Student: What surface does this minibinder cover on its target, a DUF177 domain-containing protein?

The target sequence is MLLKVQELVSRQQPLELQGTLDMTDMFRNSPEYSPLEPMKYDLVAEAADDRILVSGNLTCNVRMQCSRCLDIFDENVQLSFEEQFRIAKDGEAELNEDDEAVLVTEERIDLSPYLAQELVVQLPYAPLCSEDCKGLCPDCGINLNEQSCGCNTGKVDIRMAALQDWFKSQKE

The starting binder is GFMSREEAIELLNEFMEEIEDEIDNRRGLRRAKRRFYRVLIPLRMYFPNDPEIQELAQRLVEVLKRKERRIRQQ

Predicted starting complex, target first:
């Protein structure tokens, strides 16, 4: 998925970019996620002076495995995307994290890794089927959301309750 | 090699503090996402089942989402 810089600059008008991106390889080593379809993107690219602004929306349906109870659920992920690029001058080094724009050394910009990055940073790191998921019993393995067991696992509650109160008292 | 477990936890905590202080506009949000992405890949690779790292990383994801919503509503 290549953005041709010279074509964009010569247009002097926004360029609409619409399509899909296959995310399968991105999650090859992350079995807790399974994209159900290619990610859909709807973007606008604009050139201004020495900068290129790309912005728009990404949509992806992702099958997830709950990190507590291991149940499978699907999530429709809708994201905003915004990035700036700047073409490197001769001899200019790449990879300054503090720059306002991503420095690129080519006349064509592959947008694919930047779109994939946006999905990766916005996915839940440890997906939950619900905020209140009770998970699996560590002794017998049953799903505590669906039934209870006679295992003596709840006696850690005082310590966990203190941690939960601590987290709630912090302004996130 | 990649950093130790303790170094990963320390990095995540330092990054949390930076995100809370730095993200108040779209430029800061974009920069934070790029930095977070670079950290996420090795964390998933080397510490995939560490509960403390999972909890810290999930909290960072949620903070970034909250910051983005506030910035986009301005």
């Amino acid at each position: 998925m290549l953005l041709k810089v010279q074509e964009l600059v010569s247009r002097q008008q926004p360029l609409e970019l619409q399509g899909t991106l296959d995310m399968t390889d991105m999650f090859r080593n992350s079995p807790e996620y399974s994209p159900l379809e290619p990610m859909k993107y709807d973007l606008v690219a604009e050139a201004a002076d020495d900068r290129i602004l790309v912005s728009g929306n990404l949509t992806c349906n992702v099958r997830m495995q709950c990190s507590r109870c291991l149940d499978i659920f699907d999530e429709n992920v809708q994201l905003s995307f915004e990035e700036q690029f700047r073409i490197a001058k001769d001899g200019e080094a790449e990879l300054n994290e503090d720059d306002e724009a991503v420095l690129v050394t080519e006349e064509r910009i592959d947008l694919s890794p930047y779109l994939a990055q946006e999905l990766v940073v916005q996915l839940p790191y440890a997906p939950l089927c619900s905020e209140d998921c009770k998970g699996l019993c560590p002794d017998c393995g049953i799903n505590l959301n669906e039934q209870s067991c006679g295992c003596n696992t709840g006696k850690v509650d005082i310590r966990m309750a203190a941690l939960q109160d601590w987290f709630k008292s912090q302004k996130e | 090699g990649f950093m130790s477990r303790e170094e990963a936890i320390e990095l995540l905590n330092e990054f949390m503090e930076e995100i809370e202080d730095e993200i108040d506009n779209r430029r800061g949000l974009r920069r934070a996402k790029r930095r977070f992405y670079r950290v996420l890949i090795p964390l998933r690779m080397y510490f995939p089942n560490d509960p403390e790292i999972q909890e810290l990383a999930q909290r960072l994801v949620e903070v970034l989402k909250r910051k983005e919503r506030r910035i986009r509503q301005q």

Tutor: It covers a nonpolar patch formed by target Val120, Val121 and Tyr125, along with acidic residues including Glu32, Glu82, Glu83, Glu97 and Glu118. The binder meets them with its second and third helices. All structures and binding outcomes here come from computation, not experiment. Each trial mutates the best design so far, the incumbent, and is compared with it.

Student: Could Glu68→Arg cost the binder some of its grip?

Tutor: Yes, the predicted grip loosens sharply. In binder helix 3, Glu68 hydrogen-bonds to target Gln122 but lies near the like charge of target Glu118. Arginine looks complementary, yet the variant has no reliable placement. Its longer side chain may fit poorly here.

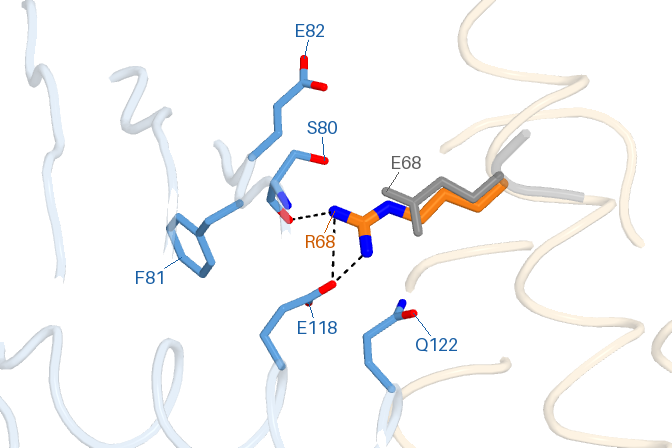
Glu68→Arg, with the old side chain gray, the new one orange, and target residues including Glu118 and Gln122 blue. Each close-up shows one of several predicted models, with close polar atoms joined by dashes; a bond that most other predictions lack is treated as absent in the text.

Student: Assess whether Leu40→His with Glu68→Arg damages binding.

Tutor: It does; modelled binding suffers badly. Leu40, in helix 2, rests on target Val120, Val121 and Tyr125, and the variant docks uncertainly. Since Glu68→Arg is already very harmful alone, this says little about histidine.

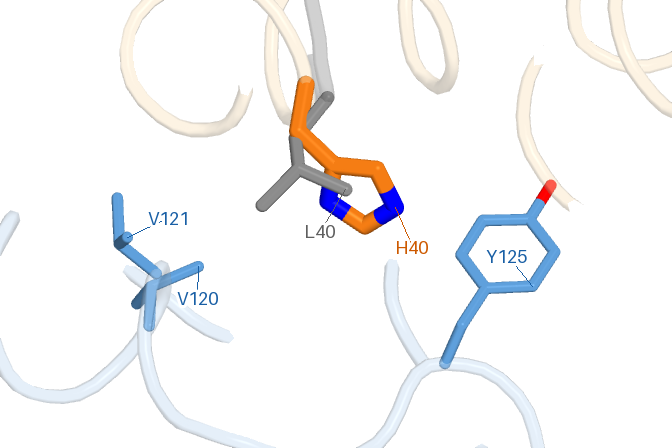
Leu40→His beside target Val120, Val121 and Tyr125.

Student: Is Glu20→Met worth synthesizing if I want tighter binding?

Tutor: Probably not; predicted binding looks unchanged. Neither side chain at this helix 1 position keeps contact with the target, and Glu20 stays.

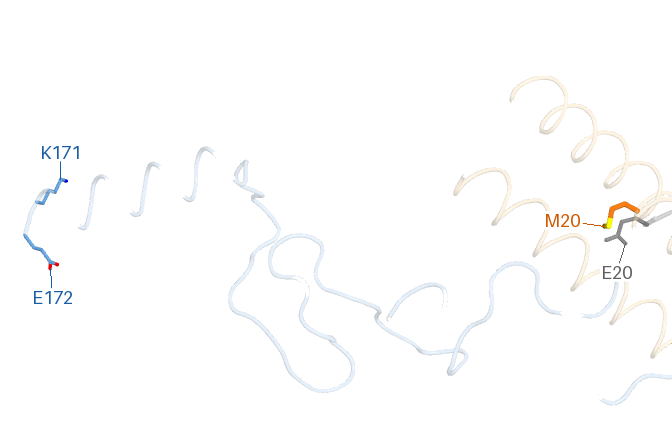
Glu20→Met with target Lys171 and Glu172.

Student: Could Lys65→Leu loosen the grip?

Tutor: Yes, the computed grip is far weaker. From helix 3, Lys65 lies against target Gln122 and hydrogen-bonds to its backbone. Leucine cannot make that bond, and no convincing complex emerges. Perhaps this incumbent has too few other backbone anchors to spare it.

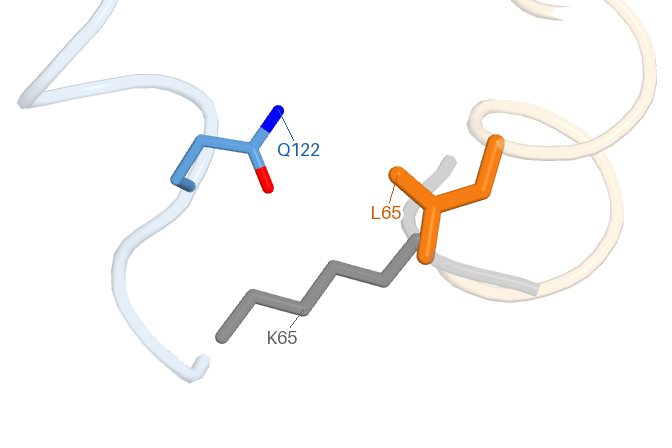
Lys65→Leu beside target Gln122.

Student: Does combining Arg26→Tyr, Arg27→Gln and Leu43→Ile damage binding?

Tutor: It does; binding is predicted to suffer greatly. Along helix 2, Arg26 forms a salt bridge with target Glu82, Arg27 meets target Glu100, and Leu43 grazes target Tyr125. Removing two positive charges beside acidic residues plausibly unsettles the complex, though no mutation is isolated.

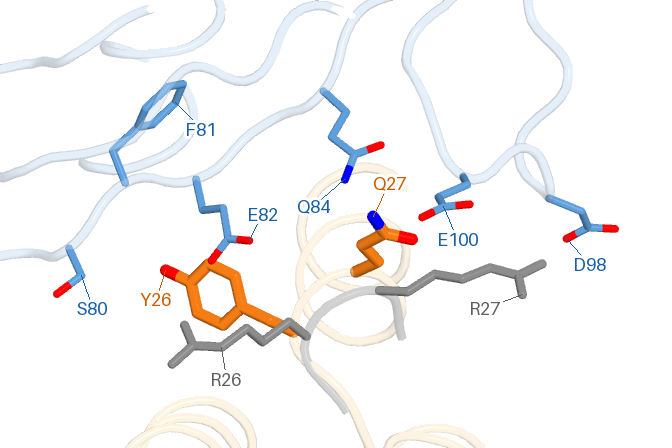
Arg26→Tyr and Arg27→Gln overlaid on the incumbent's pose, near target Glu82 and Glu100.

Student: Is a variant with Arg30→Lys, Arg59→Phe and Glu68→Leu worth making?

Tutor: No, it is expected to bind far worse. Arg30 in helix 2 pairs with target Glu82 and Glu83, Glu68 bonds to target Gln122, and Arg59 in helix 3 has no lasting partner. The variant's position is too uncertain to show which change matters.

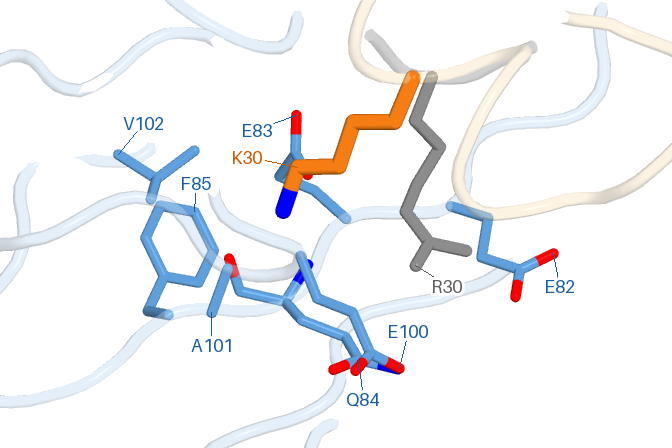
Arg30→Lys overlaid on the incumbent's pose, near target Glu82 and Glu83.

Student: Could Arg31→Asp with Arg59→Glu cost some grip?

Tutor: Yes, the modelled grip loosens severely, leaving no dependable arrangement. Arg31 in helix 2 sits against target Glu97 and Asp98, which would probably repel aspartate. The charge reversal at binder position 59 may contribute from a distance.

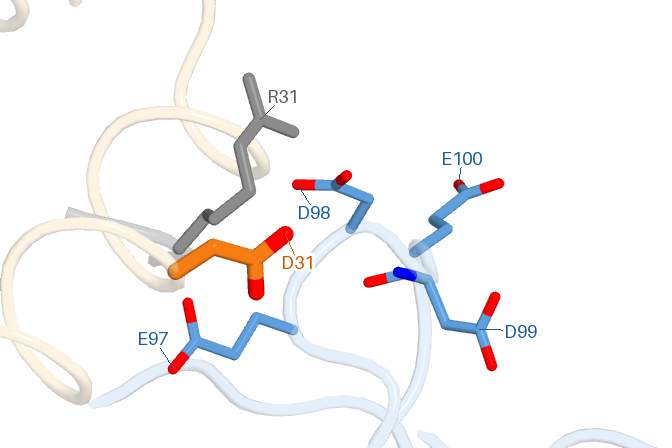
Arg31→Asp overlaid on the incumbent's pose, near target Glu97 and Asp98.

Student: Assess whether Arg30→Glu, Arg35→Tyr and Tyr37→Glu together damage binding.

Tutor: They do; predicted binding falls steeply. These helix 2 mutations remove the arginines paired with target Glu82, Glu83 and Glu97, plus a ring covering target Gln117, Val120 and Val121. Docking becomes unreliable, perhaps because the new acids face acidic and nonpolar surfaces.

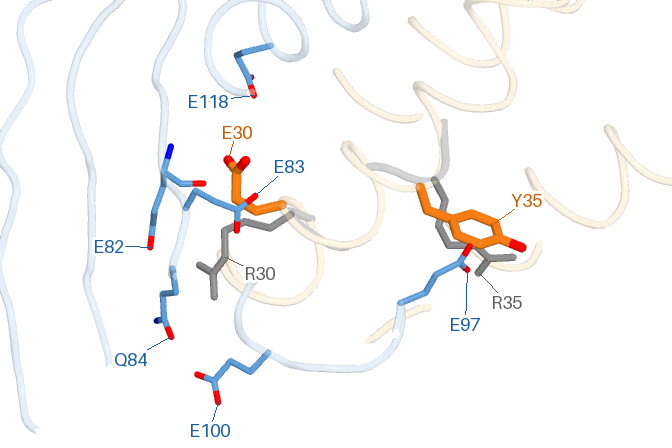
Arg30→Glu and Arg35→Tyr overlaid on the incumbent's pose, near target Glu82, Glu83 and Glu97.

Student: Is Arg35→Lys worth synthesizing for tighter binding?

Tutor: Probably not; computed binding is about the same. Lysine keeps the charge but loses the salt bridge to target Glu97, suggesting that this bridge is dispensable. The incumbent stands.

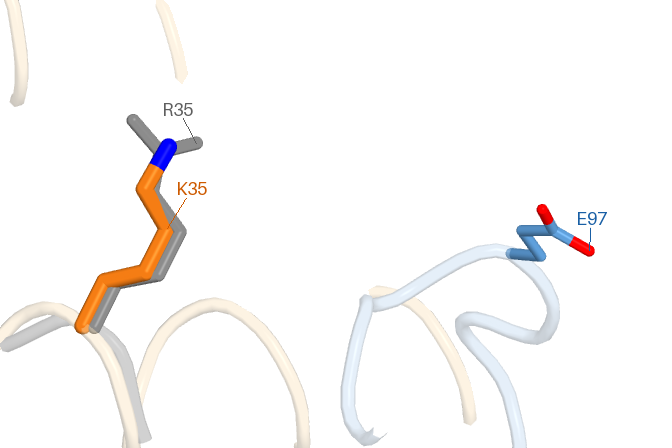
Arg35→Lys with target Glu97.

Student: Could Arg44→Ser weaken the hold?

Tutor: Yes, the predicted hold weakens drastically. Arg44 in helix 2 forms a salt bridge with target Glu32, hydrogen-bonds to target Tyr33, and leans on that residue and target Tyr125. Serine is presumably too short to replace these contacts, and the variant finds no clear seat.

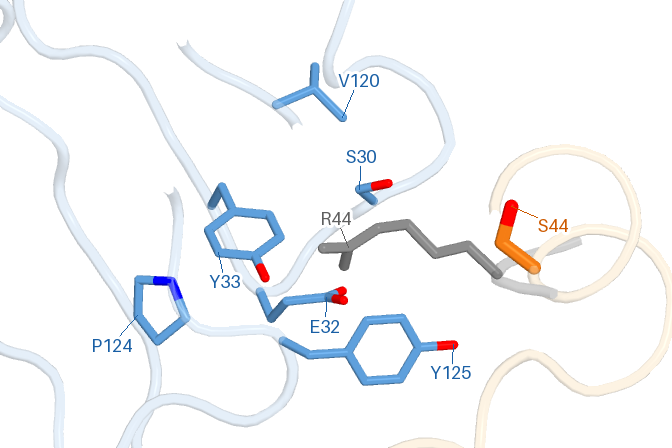
Arg44→Ser overlaid on the incumbent's pose, near target Glu32, Tyr33 and Tyr125.

Student: Does Arg66→His damage binding?

Tutor: It doesn't; modelled binding is stable. Neither residue at this helix 3 position engages the target consistently. The starting design remains the incumbent.

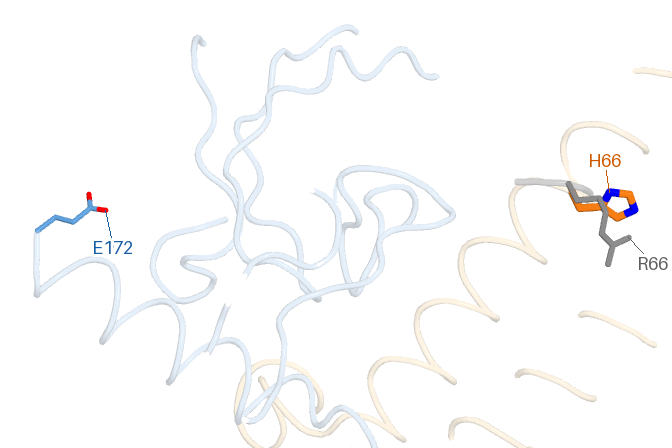
Arg66→His with target Glu172.

Student: Is the combination of Asn49→Tyr, Val61→Gln and Lys65→Leu worth making?

Tutor: Yes, likely worth it: predicted binding improves, and all three enter the incumbent. In helix 3, Val61 only skims the target, whereas Gln61 hydrogen-bonds to the backbone of target Val121, Leu123 and Tyr125. In a binder loop, Tyr49 brushes target Gln65, Leu70 and Leu163, where asparagine has no steady partner. Leu65 still touches target Gln122, without the hydrogen bond. The binder also shifts, and its Arg30 loses the bridge to target Glu82.

Since Lys65→Leu alone is harmful, its companions apparently compensate, possibly through the new backbone bonds, but this trial cannot divide the credit.

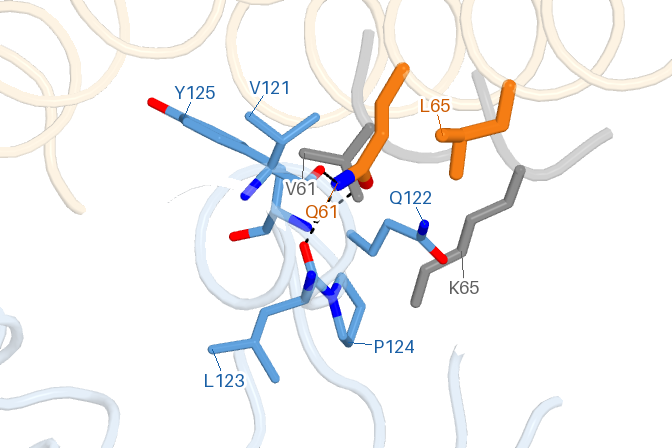
Val61→Gln and Lys65→Leu beside target Val121 through Tyr125.

Student: Could Arg30→Lys alone cost this incumbent some grip?

Tutor: No, the computed grip stays about as before, and Arg30 is retained. Lysine gives up the salt bridge to target Glu83 and only grazes that region. The binder shifts, with its Arg27 bonding to the backbone of target Asp98 and its Glu68 to target Gln122, which may offset the loss.

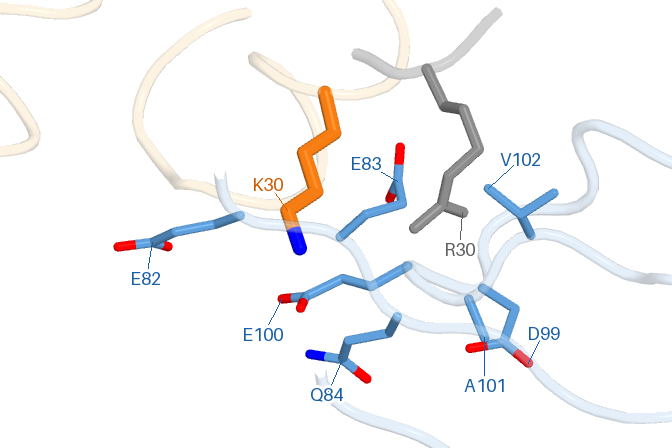
Arg30→Lys near target Glu82, Glu83, Glu100 and Val102.

Student: Assess whether Leu40→His alone damages binding.

Tutor: It doesn't; predicted binding improves, and His40 joins the incumbent. Leucine rests on target Tyr125, while histidine settles against target Val120. Binder Phe36 gains contact with target Val121, and binder Gln58 with target Pro124. The flat ring may let the helices sit more snugly. Its earlier pairing with Glu68→Arg shows how a poor combination can contain a mutation that helps in another setting.

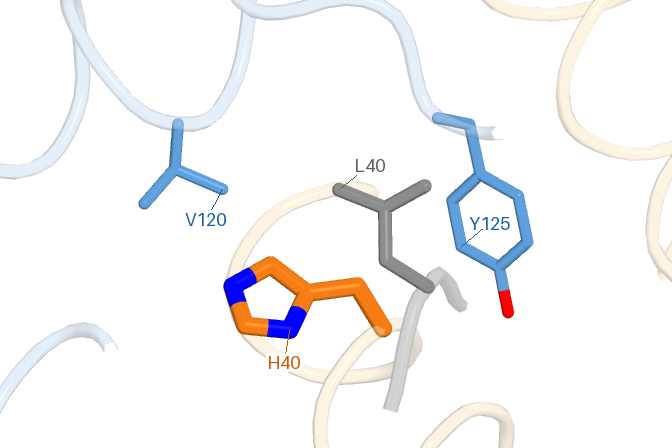
Leu40→His beside target Val120 and Tyr125.

Student: Is Tyr37→His with Gln61→Trp worth synthesizing?

Tutor: No, it is expected to bind much worse. Tyr37 contacts target Gln117 and Val120, while Gln61 holds the target backbone. The variant has no trustworthy placement. Bulky tryptophan probably cannot reproduce glutamine's bonds, though histidine may share the blame.

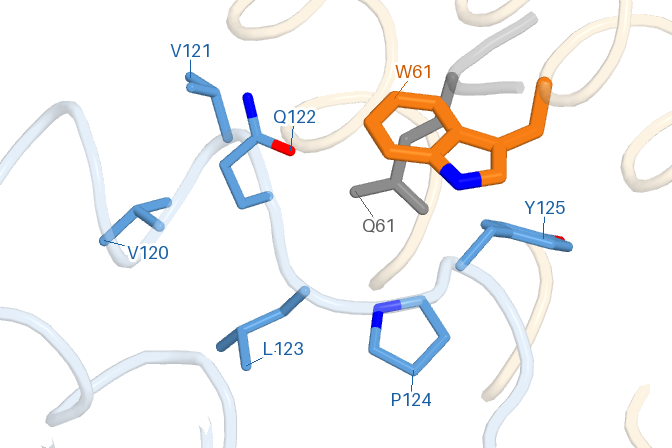
Gln61→Trp beside target Val120 through Tyr125.

Student: Could Gln61→Leu cost some grip?

Tutor: Yes, the modelled grip loosens greatly. Leucine is similar in size but lacks the amide that bonds to the backbone of target Val121, Leu123 and Tyr125, and the complex becomes ill-defined. This suggests that the incumbent depends on hydrogen bonding here, beyond simply filling space.

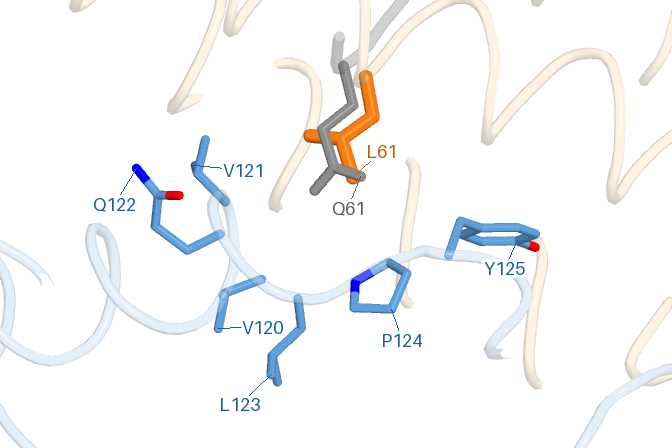
Gln61→Leu beside target Val121, Leu123 and Tyr125.

Student: Does Lys33→Tyr damage binding?

Tutor: It does; computed binding suffers heavily. Binder Lys33, in helix 2, pairs with target Glu118 and lies along target Val121. A charged tip on a slender nonpolar stem seems suited to both. Tyrosine is neutral and broader, and yields no settled arrangement.

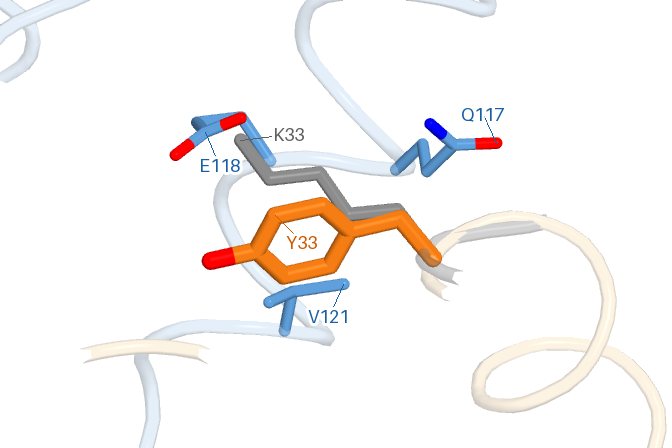
Lys33→Tyr overlaid on the incumbent's pose, near target Gln117, Glu118 and Val121.

Student: Is Tyr37→Val with Ile41→Tyr worth making for tighter binding?

Tutor: Yes, likely worth it: binding is predicted to improve, and both helix 2 mutations are kept. The smaller Val37 preserves contact with target Gln117 and Val120. Tyr41 lightly touches target Met26 and Val120, where isoleucine has no lasting contact, while binder Gln58 loses its packing against target Pro124. These modest changes do not clearly explain the gain, and neither mutation is tested alone.

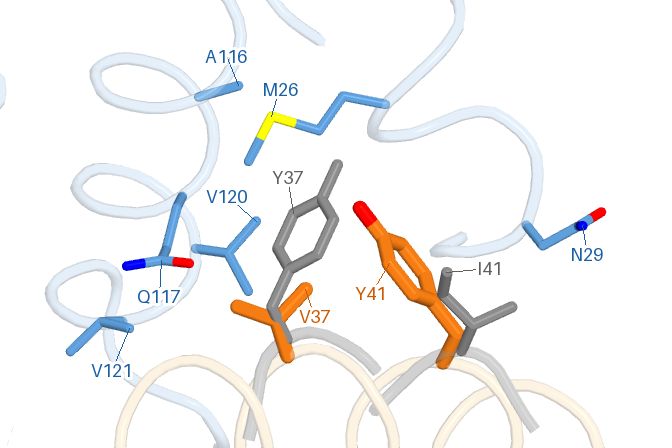
Tyr37→Val and Ile41→Tyr near target Met26, Gln117 and Val120.

Student: Which design comes out best overall?

Tutor: This last incumbent, which is predicted to bind far better than the start, with a confidently modelled interface. It carries Tyr37→Val, Leu40→His, Ile41→Tyr, Asn49→Tyr, Val61→Gln and Lys65→Leu.

Its sequence is GFMSREEAIELLNEFMEEIEDEIDNRRGLRRAKRRFVRVHYPLRMYFPYDPEIQELAQRLQEVLLRKERRIRQQ

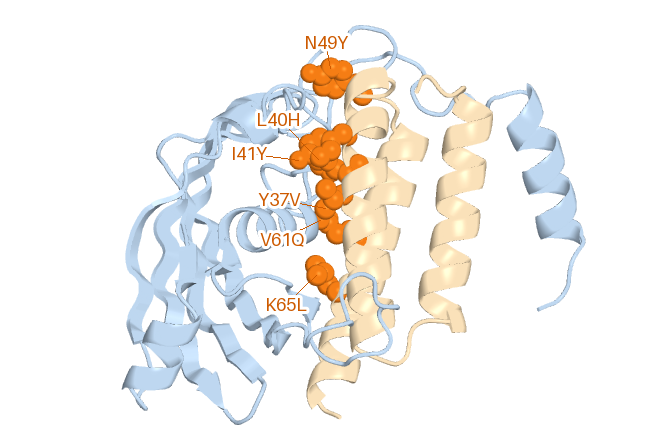
The final complex, with the target pale blue, the binder pale orange, and side chains that differ from the start as orange spheres.

Student: What does this target want from a binder?

Tutor: The predictions favor polar anchors around a closely fitted nonpolar patch. Single mutations give the clearest support for glutamine at binder position 61, bonding to the backbone of target Val121, Leu123 and Tyr125; arginine at 44, reaching target Glu32, Tyr33 and Tyr125; and lysine at 33, pairing with target Glu118.

Over target Val120 and its neighbors, they favor histidine at binder position 40, alongside Phe36 and the combination of a small Val37 with an aromatic Tyr41. Binder Tyr49 and Leu65 are supported only in company with Gln61.

They also favor a positively charged helix 2, where Arg26, Arg27, Arg30 and Arg34 meet the target's acidic residues. Lysine is tolerated at binder positions 30 and 35. The changes they disfavor are adding acids or stripping positive charge along that face, placing arginine at 68, and replacing the polar anchors with side chains that cannot make their bonds.